# Reshaping a minibinder's interface with NADPH-dependent FMN reductase

The target is NADPH-dependent FMN reductase: MKIGIIIHSHSGNTLSVAQKIKDRLAAAGHSVNLEQVTAVNGDPKEARNVQLKDIPDTSKYDLLIFGAPVWAFSLSPVMKLYLSQLPSMQGKKIGCFVTQQLRFRFMGGNNAISQMKKACQSKGGSIYETGIVNWSHKQREARIEEVVQKLGEV

The starting minibinder is: ESNRKKMVKFMIKVFREEGLDKAAKKIEKIYKKLKKNDSKKAFNEAIEILFEAADGDEELRDLFFG

A model of the two together, with the target as the first chain:
């Protein structure tokens, strides 16, 4: 299966989770690419005026995994804009995850994952799994492994 | 929705801890609006203050934009 892992990562937290998902899927024998969405100016100050720079193509993938940080209690505006401009995801399986610095899911993680799911579903994508990683949780590594295993079971 | 008040209350706490008292007072006025009428517009006003303040405060950037 051709799998694309497509993320926005600013601090490296989302990227580190995505790499673990890639390693698991590759070990299971899948063809996996990890790609990053970037903005011309990635500074959070400019999050209201996002212009995309690197815009990964989704057309070649059977399964897509999207990942992004929670910014200001919401899904990253970079990922929001990226998802909004994608073509139809009809017939594609979709995994979603978010990383947040704050400990509790109600501090943005739940909102962000809901926004990501809705964006994909509005384009016809089928959600097979989701995950939220709370980066400041003292059991962070166990949380990451749980999310990696869930998204890695395709 | 119901979490908007909790989110803004948490923002006030962090802004006060960082010594951003003028901004914290603005957010407190918004919090009073949210307690009376839980509106997305009022919440977004608080988020605007967060974006503006985070430019000059590393802890805000780490907590809210990590």

Every effect described here comes from comparing computationally predicted interfaces, so neither the structures nor the outcomes are measured.

## Helices 1 and 3 around target F73

The first candidate carries F10L, in the binder's helix 1, and is a poorer predicted binder than the start. Binder F10 rests against target L102 and M107. Leucine keeps both partners and also reaches target F73, so no lost contact explains the result, though the broad aromatic ring may fill this hydrophobic spot better. The starting sequence remains the working design.

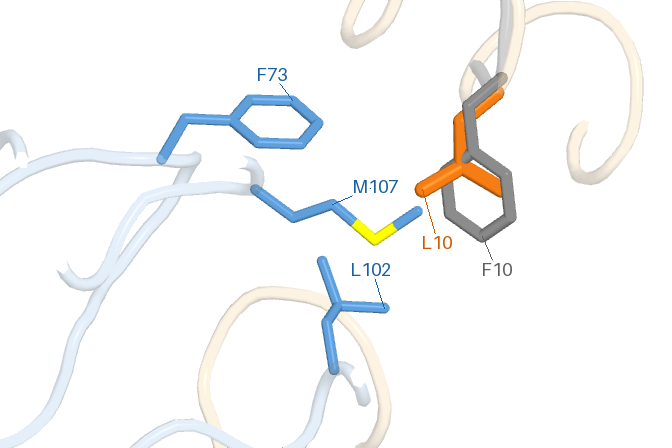
F10L beside target F73, L102 and M107, with the old side chain in gray, the new one in orange and the target's residues in blue. The close-ups each come from a single predicted structure, whose polar contacts are dashed; the description keeps to bonds found in a majority of the models.

I47V, in helix 3, makes little difference to predicted binding. Isoleucine lies against target F73, while valine, one carbon smaller, gives up that contact and only grazes target A72. Several other binder residues surround target F73, which may make this contact dispensable. The change is not kept.

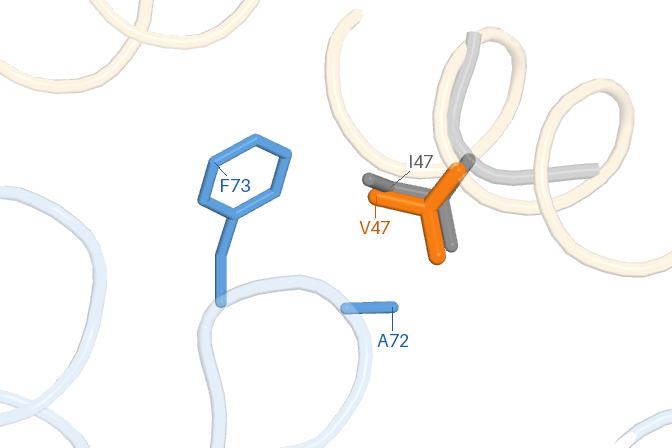
I47V with target A72 and F73.

## The C-terminal end and target Q101

G66N, at the binder's last residue, is expected to help. Glycine offers only a backbone hydrogen bond to target S11. Asparagine hydrogen-bonds to target S11 and N13, makes a backbone hydrogen bond to target W71 and sits against target Q101. Its amide can both donate and accept hydrogen bonds, which plausibly suits this polar corner. The candidate becomes the working design.

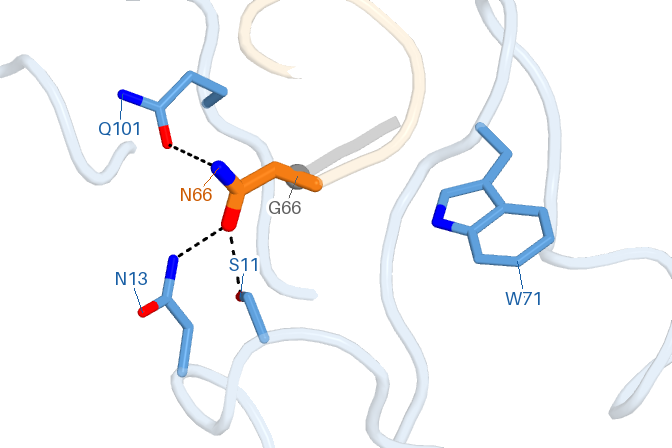
G66N among target S11, N13, W71 and Q101.

E52G/L63R, in helices 3 and 4, gives a much poorer predicted binder. Binder E52 only brushes target R48, and glycine has no lasting contact. Binder L63 nestles against target L102, whereas arginine merely skims target Q101 and L102. A new contact between binder I47 and target A72 does not compensate. Either a charge beside a hydrophobic patch or a helix-loosening glycine could be responsible, and both changes are dropped.

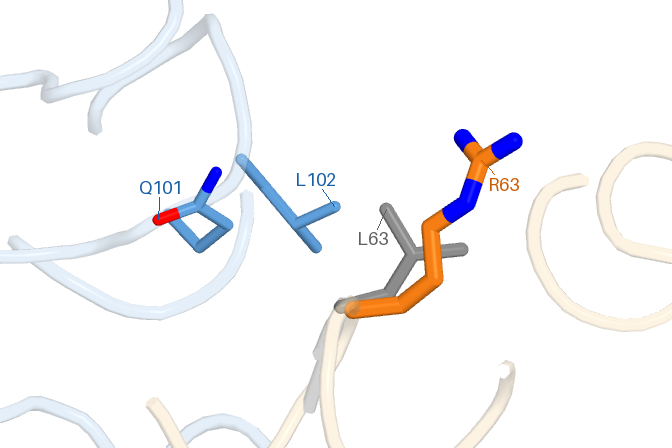
L63R with target Q101 and L102.

## Helix 1 and the target's L102 to M107 loop

With K6L/M7Q, both in helix 1, the design is a better predicted binder. Position 6 leans on target F106 before and after, though leucine offers that ring a wholly nonpolar side chain. Binder M7 touches target F73 and M107. Glutamine keeps the first of these contacts and trades the second for a hydrogen bond to the backbone of target F106. That bond is an appealing explanation, but the two changes cannot be credited separately. Both enter the working design.

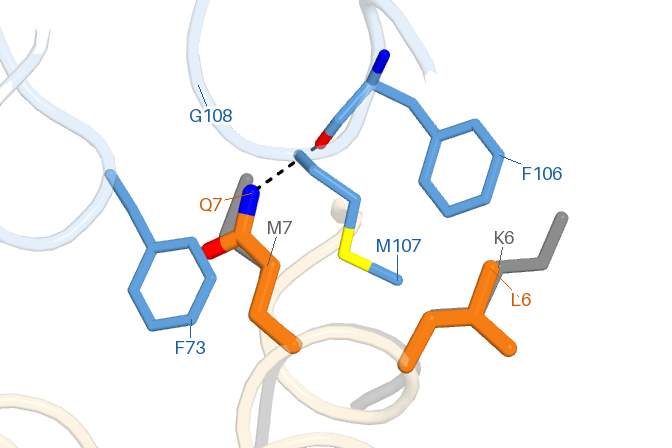
K6L/M7Q with target F73, F106, M107 and G108.

L63I, in helix 4, is expected neither to help nor to hurt. Leucine and isoleucine are hydrophobic and equal in size, and both meet target L102. Moving the branch point seems to matter little in this working design, which keeps L63.

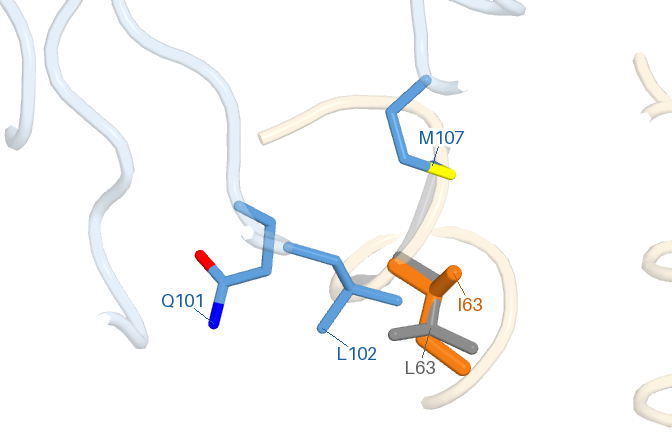
L63I near target Q101, L102 and M107.

The candidate with M11L, in helix 1, is about as good a predicted binder as the working design. Leucine takes over methionine's contact with target F73, suggesting that either nonpolar side chain can serve. Binder N3 loses touch with target F106 at no evident cost. M11 stays.

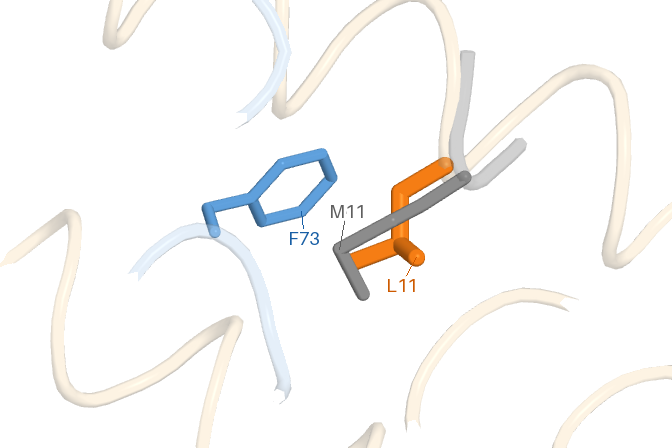
M11L next to target F73.

Q7D is expected to hurt badly. Glutamine both touches target F73 and bonds to the backbone of target F106, but aspartate holds no stable contact. More of helix 1 lets go as well: binder N3 leaves target F106, and binder F10 leaves target L102 and M107. In helix 3, binder I47 and L50 pick up target A72 and F73, respectively. Aspartate is probably too short for glutamine's role, and its charge is costly among hydrophobic groups. The working design keeps Q7.

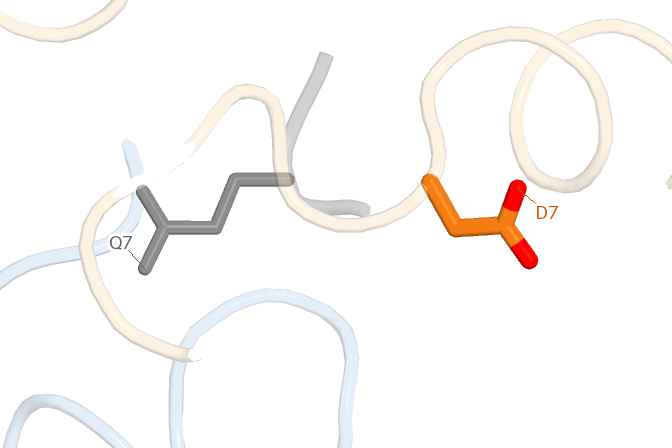
Q7D, with the old binder laid onto the new pose.

## Helices 3 and 4 against the target's D43 and W71 loops

R61M, in helix 4, makes a poorer predicted binder. Arginine forms a salt bridge with target D43 and lies along target P44. Methionine preserves the proline contact but has no charge to pair with the aspartate, so the missing salt bridge is the likely cause. R61 is retained.

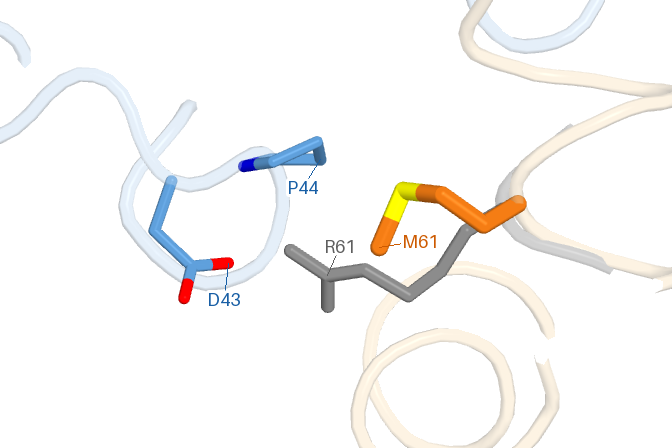
R61M with target D43 and P44.

E48D/F65A, in helix 3 and the C-terminal loop, is expected to hurt severely. In the working design, binder E48 lies against target R48 and forms a salt bridge with it. Binder F65 fits against target P44, W71 and A72, with a backbone hydrogen bond to that tryptophan. The candidate cannot be placed reliably on the target, so its contacts are unknown. Removing the ring could leave a gap, and shortening the acid could strain the salt bridge, but their shares cannot be separated. Neither change is kept.

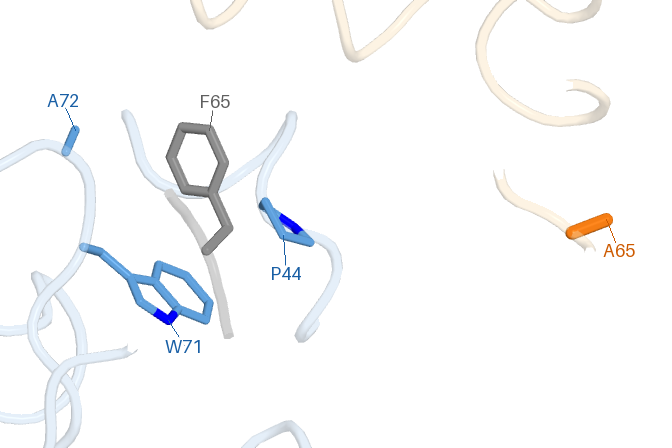
F65A laid onto the earlier design's pose, with target P44, W71 and A72.

A far poorer predicted binder results from F51L/F64L. Binder F51, in helix 3, covers target A47 and A72. Binder F64, in helix 4, meets target F73 and shares a backbone-to-backbone hydrogen bond with target A72. With both leucines present, the modelled complex is too uncertain to read. Hydrophobic character alone appears insufficient at one or both positions, and the two phenylalanines stay.

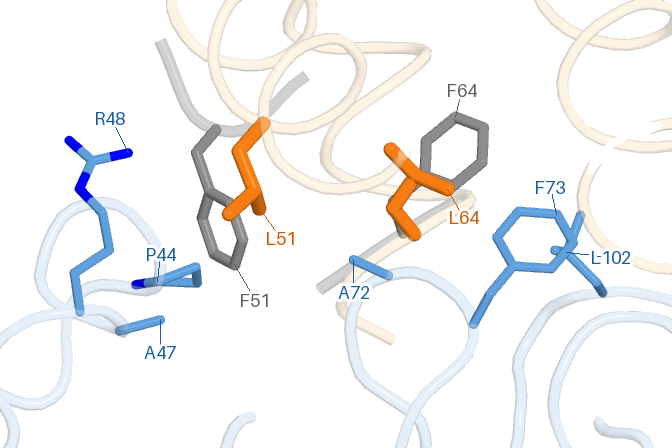
F51L/F64L with target P44, A47, R48, A72, F73 and L102.

## The rings of target F106 and F73

L6M, in helix 1, leaves predicted binding essentially unchanged. Methionine rests on target F106 as leucine does, while binder N3 slips away from the same ring. Lysine, leucine and methionine all make this contact, so position 6 seems to tolerate different shapes. The working design continues with L6.

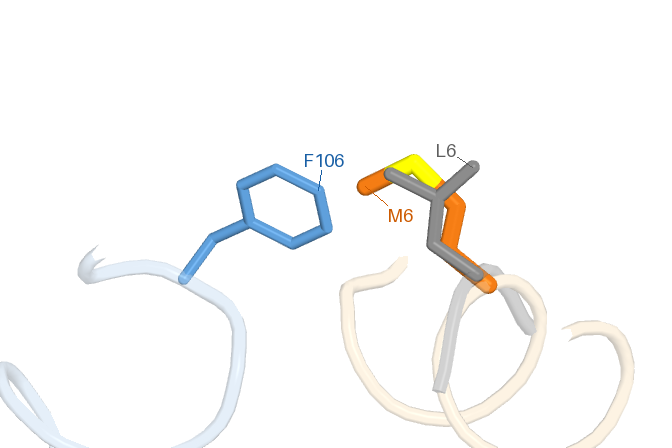
L6M beside target F106.

On its own, F64V is expected to hurt greatly. Phenylalanine supplies a ring against target F73 and a main-chain bond to target A72, but the valine candidate has no dependable placement on the target. Valine is much smaller and is less at home in a helix, so it may disturb both the packing and the backbone geometry. This shows that position 64 is sensitive by itself, while leaving the role of binder F51 open. F64 is kept.

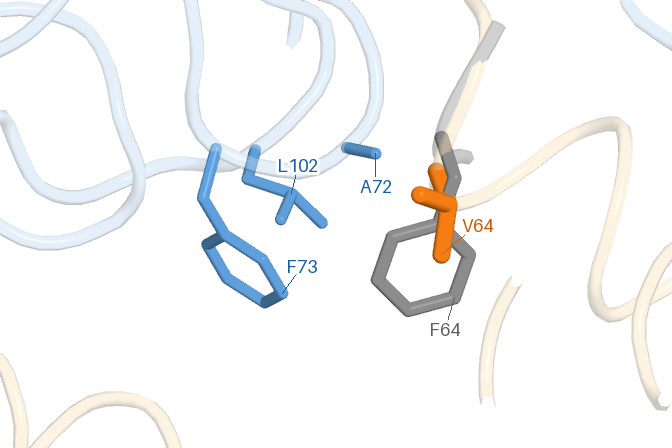
F64V with target A72, F73 and L102.

## Helix 4 between target D43 and L102

D62H, in helix 4, yields a better predicted binder. Aspartate hardly reaches target Q101, whereas histidine hydrogen-bonds to it and lies against it. The imidazole ring offers both a flat surface and polar nitrogens, a likely match for a glutamine. Binder D55 stops packing against target K45, although their salt bridge remains. H62 joins the working design.

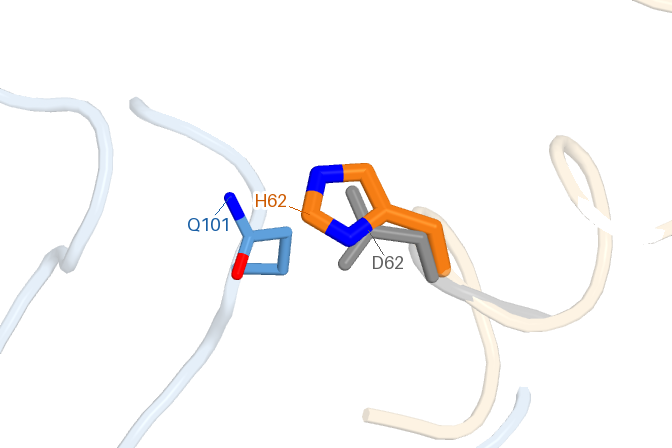
D62H next to target Q101.

R61L is expected to hurt a great deal. The arginine's salt bridge to target D43 disappears, and leucine touches target P44 instead. As with methionine, a nonpolar contact with the proline seems a poor substitute for the charge pair. The contacts do not explain why the penalty is larger this time. R61 stays.

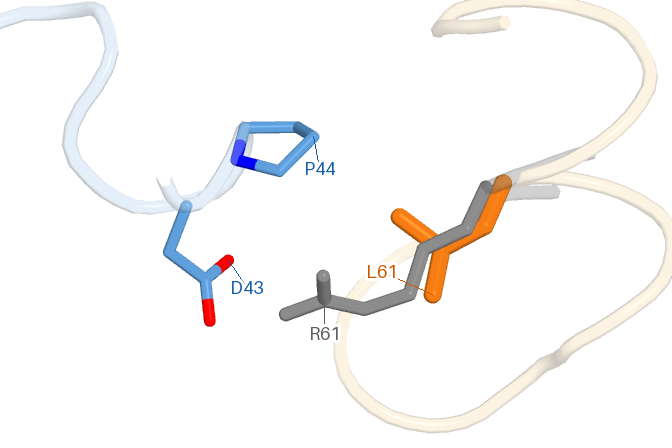
R61L with target D43 and P44.

Combining I47V/H62R has no clear effect on predicted binding. Valine again leaves target F73 for a glancing contact with target A72. Arginine loses histidine's hydrogen bond and only brushes target Q101, while binder D55 settles back against target K45. The effects may offset one another, but the bond from position 62 does not look indispensable. The working design is unchanged.

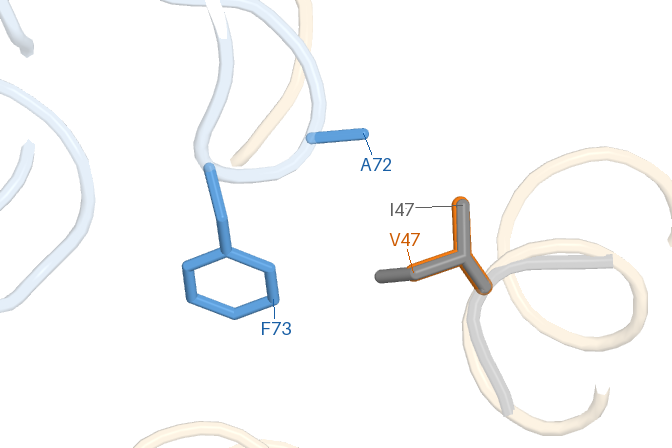
I47V beside target A72 and F73.

L63I, tried now with H62 present, gives a poorer predicted binder. Isoleucine still meets target L102, but neighbouring binder F64 loses its own contact with that residue. Branching close to the backbone may nudge the ring aside, though that is only an inference. The same change is neutral in the earlier working design, a reminder that an effect can depend on the surrounding sequence. L63 is retained.

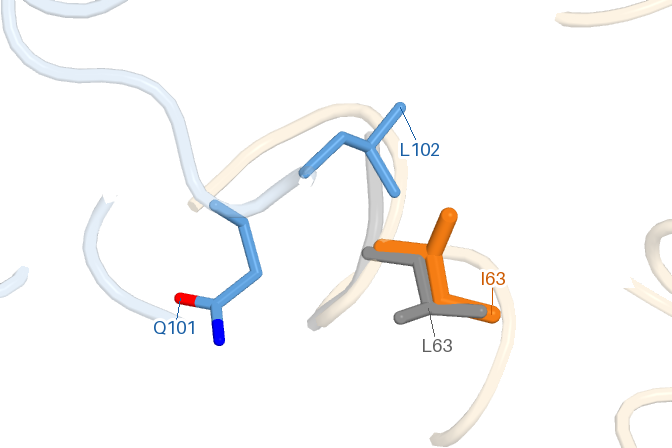
L63I with target Q101 and L102.

For M11I/L63I, predicted binding is about level with the working design. Position 11 keeps its contact with target F73, and position 63 with target L102. Binder F64 again loses target L102, but binder F10 gains target F106 and binder D55 rests against target K45. Comparison with L63I alone suggests that M11I offsets the penalty, perhaps through the added helix 1 contact. The pair is not adopted.

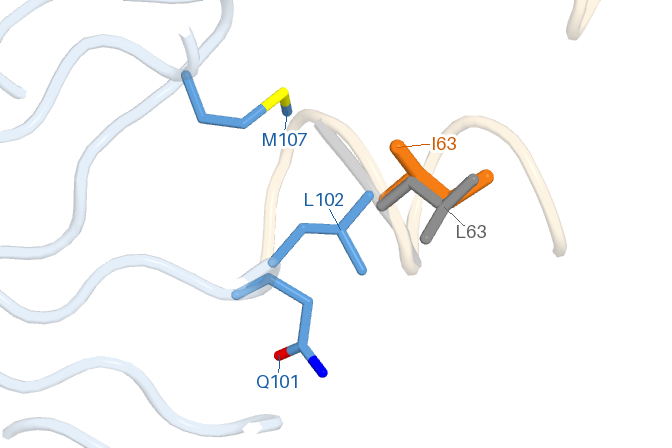
L63I among target Q101, L102 and M107.

G56S/L63I is expected to hurt. Position 56, in helix 3, has no persistent target contact as glycine or serine, and position 63 still touches target L102. Binder F64 again parts from target L102, and binder R61 loses its salt bridge to target D43. Binder D55 gains packing with target K45, and binder N66 a backbone hydrogen bond to target S11, apparently without making up the difference. Since L63I alone is also unfavorable here, the serine cannot be singled out. Neither change is kept.

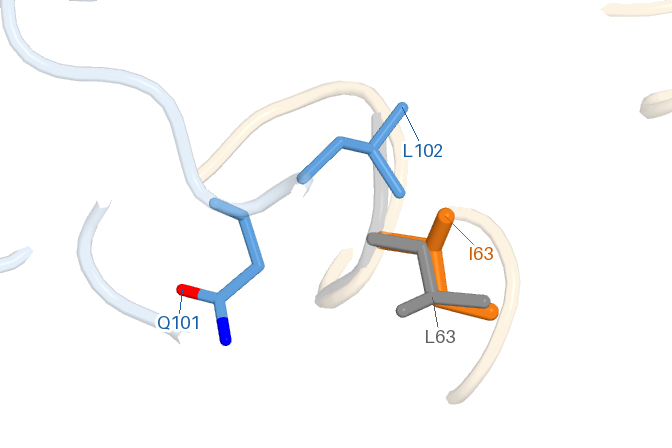
L63I beside target Q101 and L102.

## The whole interface

The best design carries K6L/M7Q/D62H/G66N. It is a far better predicted binder than the start, and its interface is modelled with confidence.

Its sequence is: ESNRKLQVKFMIKVFREEGLDKAAKKIEKIYKKLKKNDSKKAFNEAIEILFEAADGDEELRHLFFN

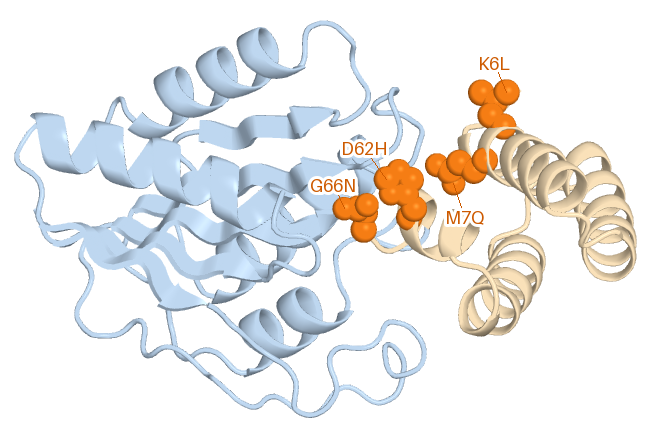
The whole final complex, with the target in pale blue, the binder in pale orange and the side chains changed by K6L/M7Q/D62H/G66N as orange spheres.

The predictions favor a binder that covers the target's loops with large hydrophobic side chains and surrounds them with well-matched polar groups. Binder F64, against target A72, F73 and L102, is the clearest case for an aromatic ring, and binder position 10 also prefers phenylalanine to leucine. Binder F51 and F65 are worth keeping, as is the salt bridge from binder E48 to target R48, although the evidence for these comes only from paired changes.

Among the polar positions, the predictions favor arginine at binder position 61 to pair with target D43, and asparagine at 66 to bond with target S11, N13, W71 and Q101. At binder position 62, beside target Q101, histidine is preferred to aspartate. In helix 1, glutamine at 7 reaches the backbone of target F106 and is favored together with leucine at 6, which lies on that residue's ring.

Binder positions 6, 11 and 47 accept the similar nonpolar side chains tried there with little predicted effect. Position 63 is safest as leucine, since isoleucine is neutral at best. The changes to avoid, by these predictions, are aspartate at 7, a nonpolar replacement for R61 and a small side chain at 64, along with the pairs E52G/L63R, E48D/F65A and F51L/F64L.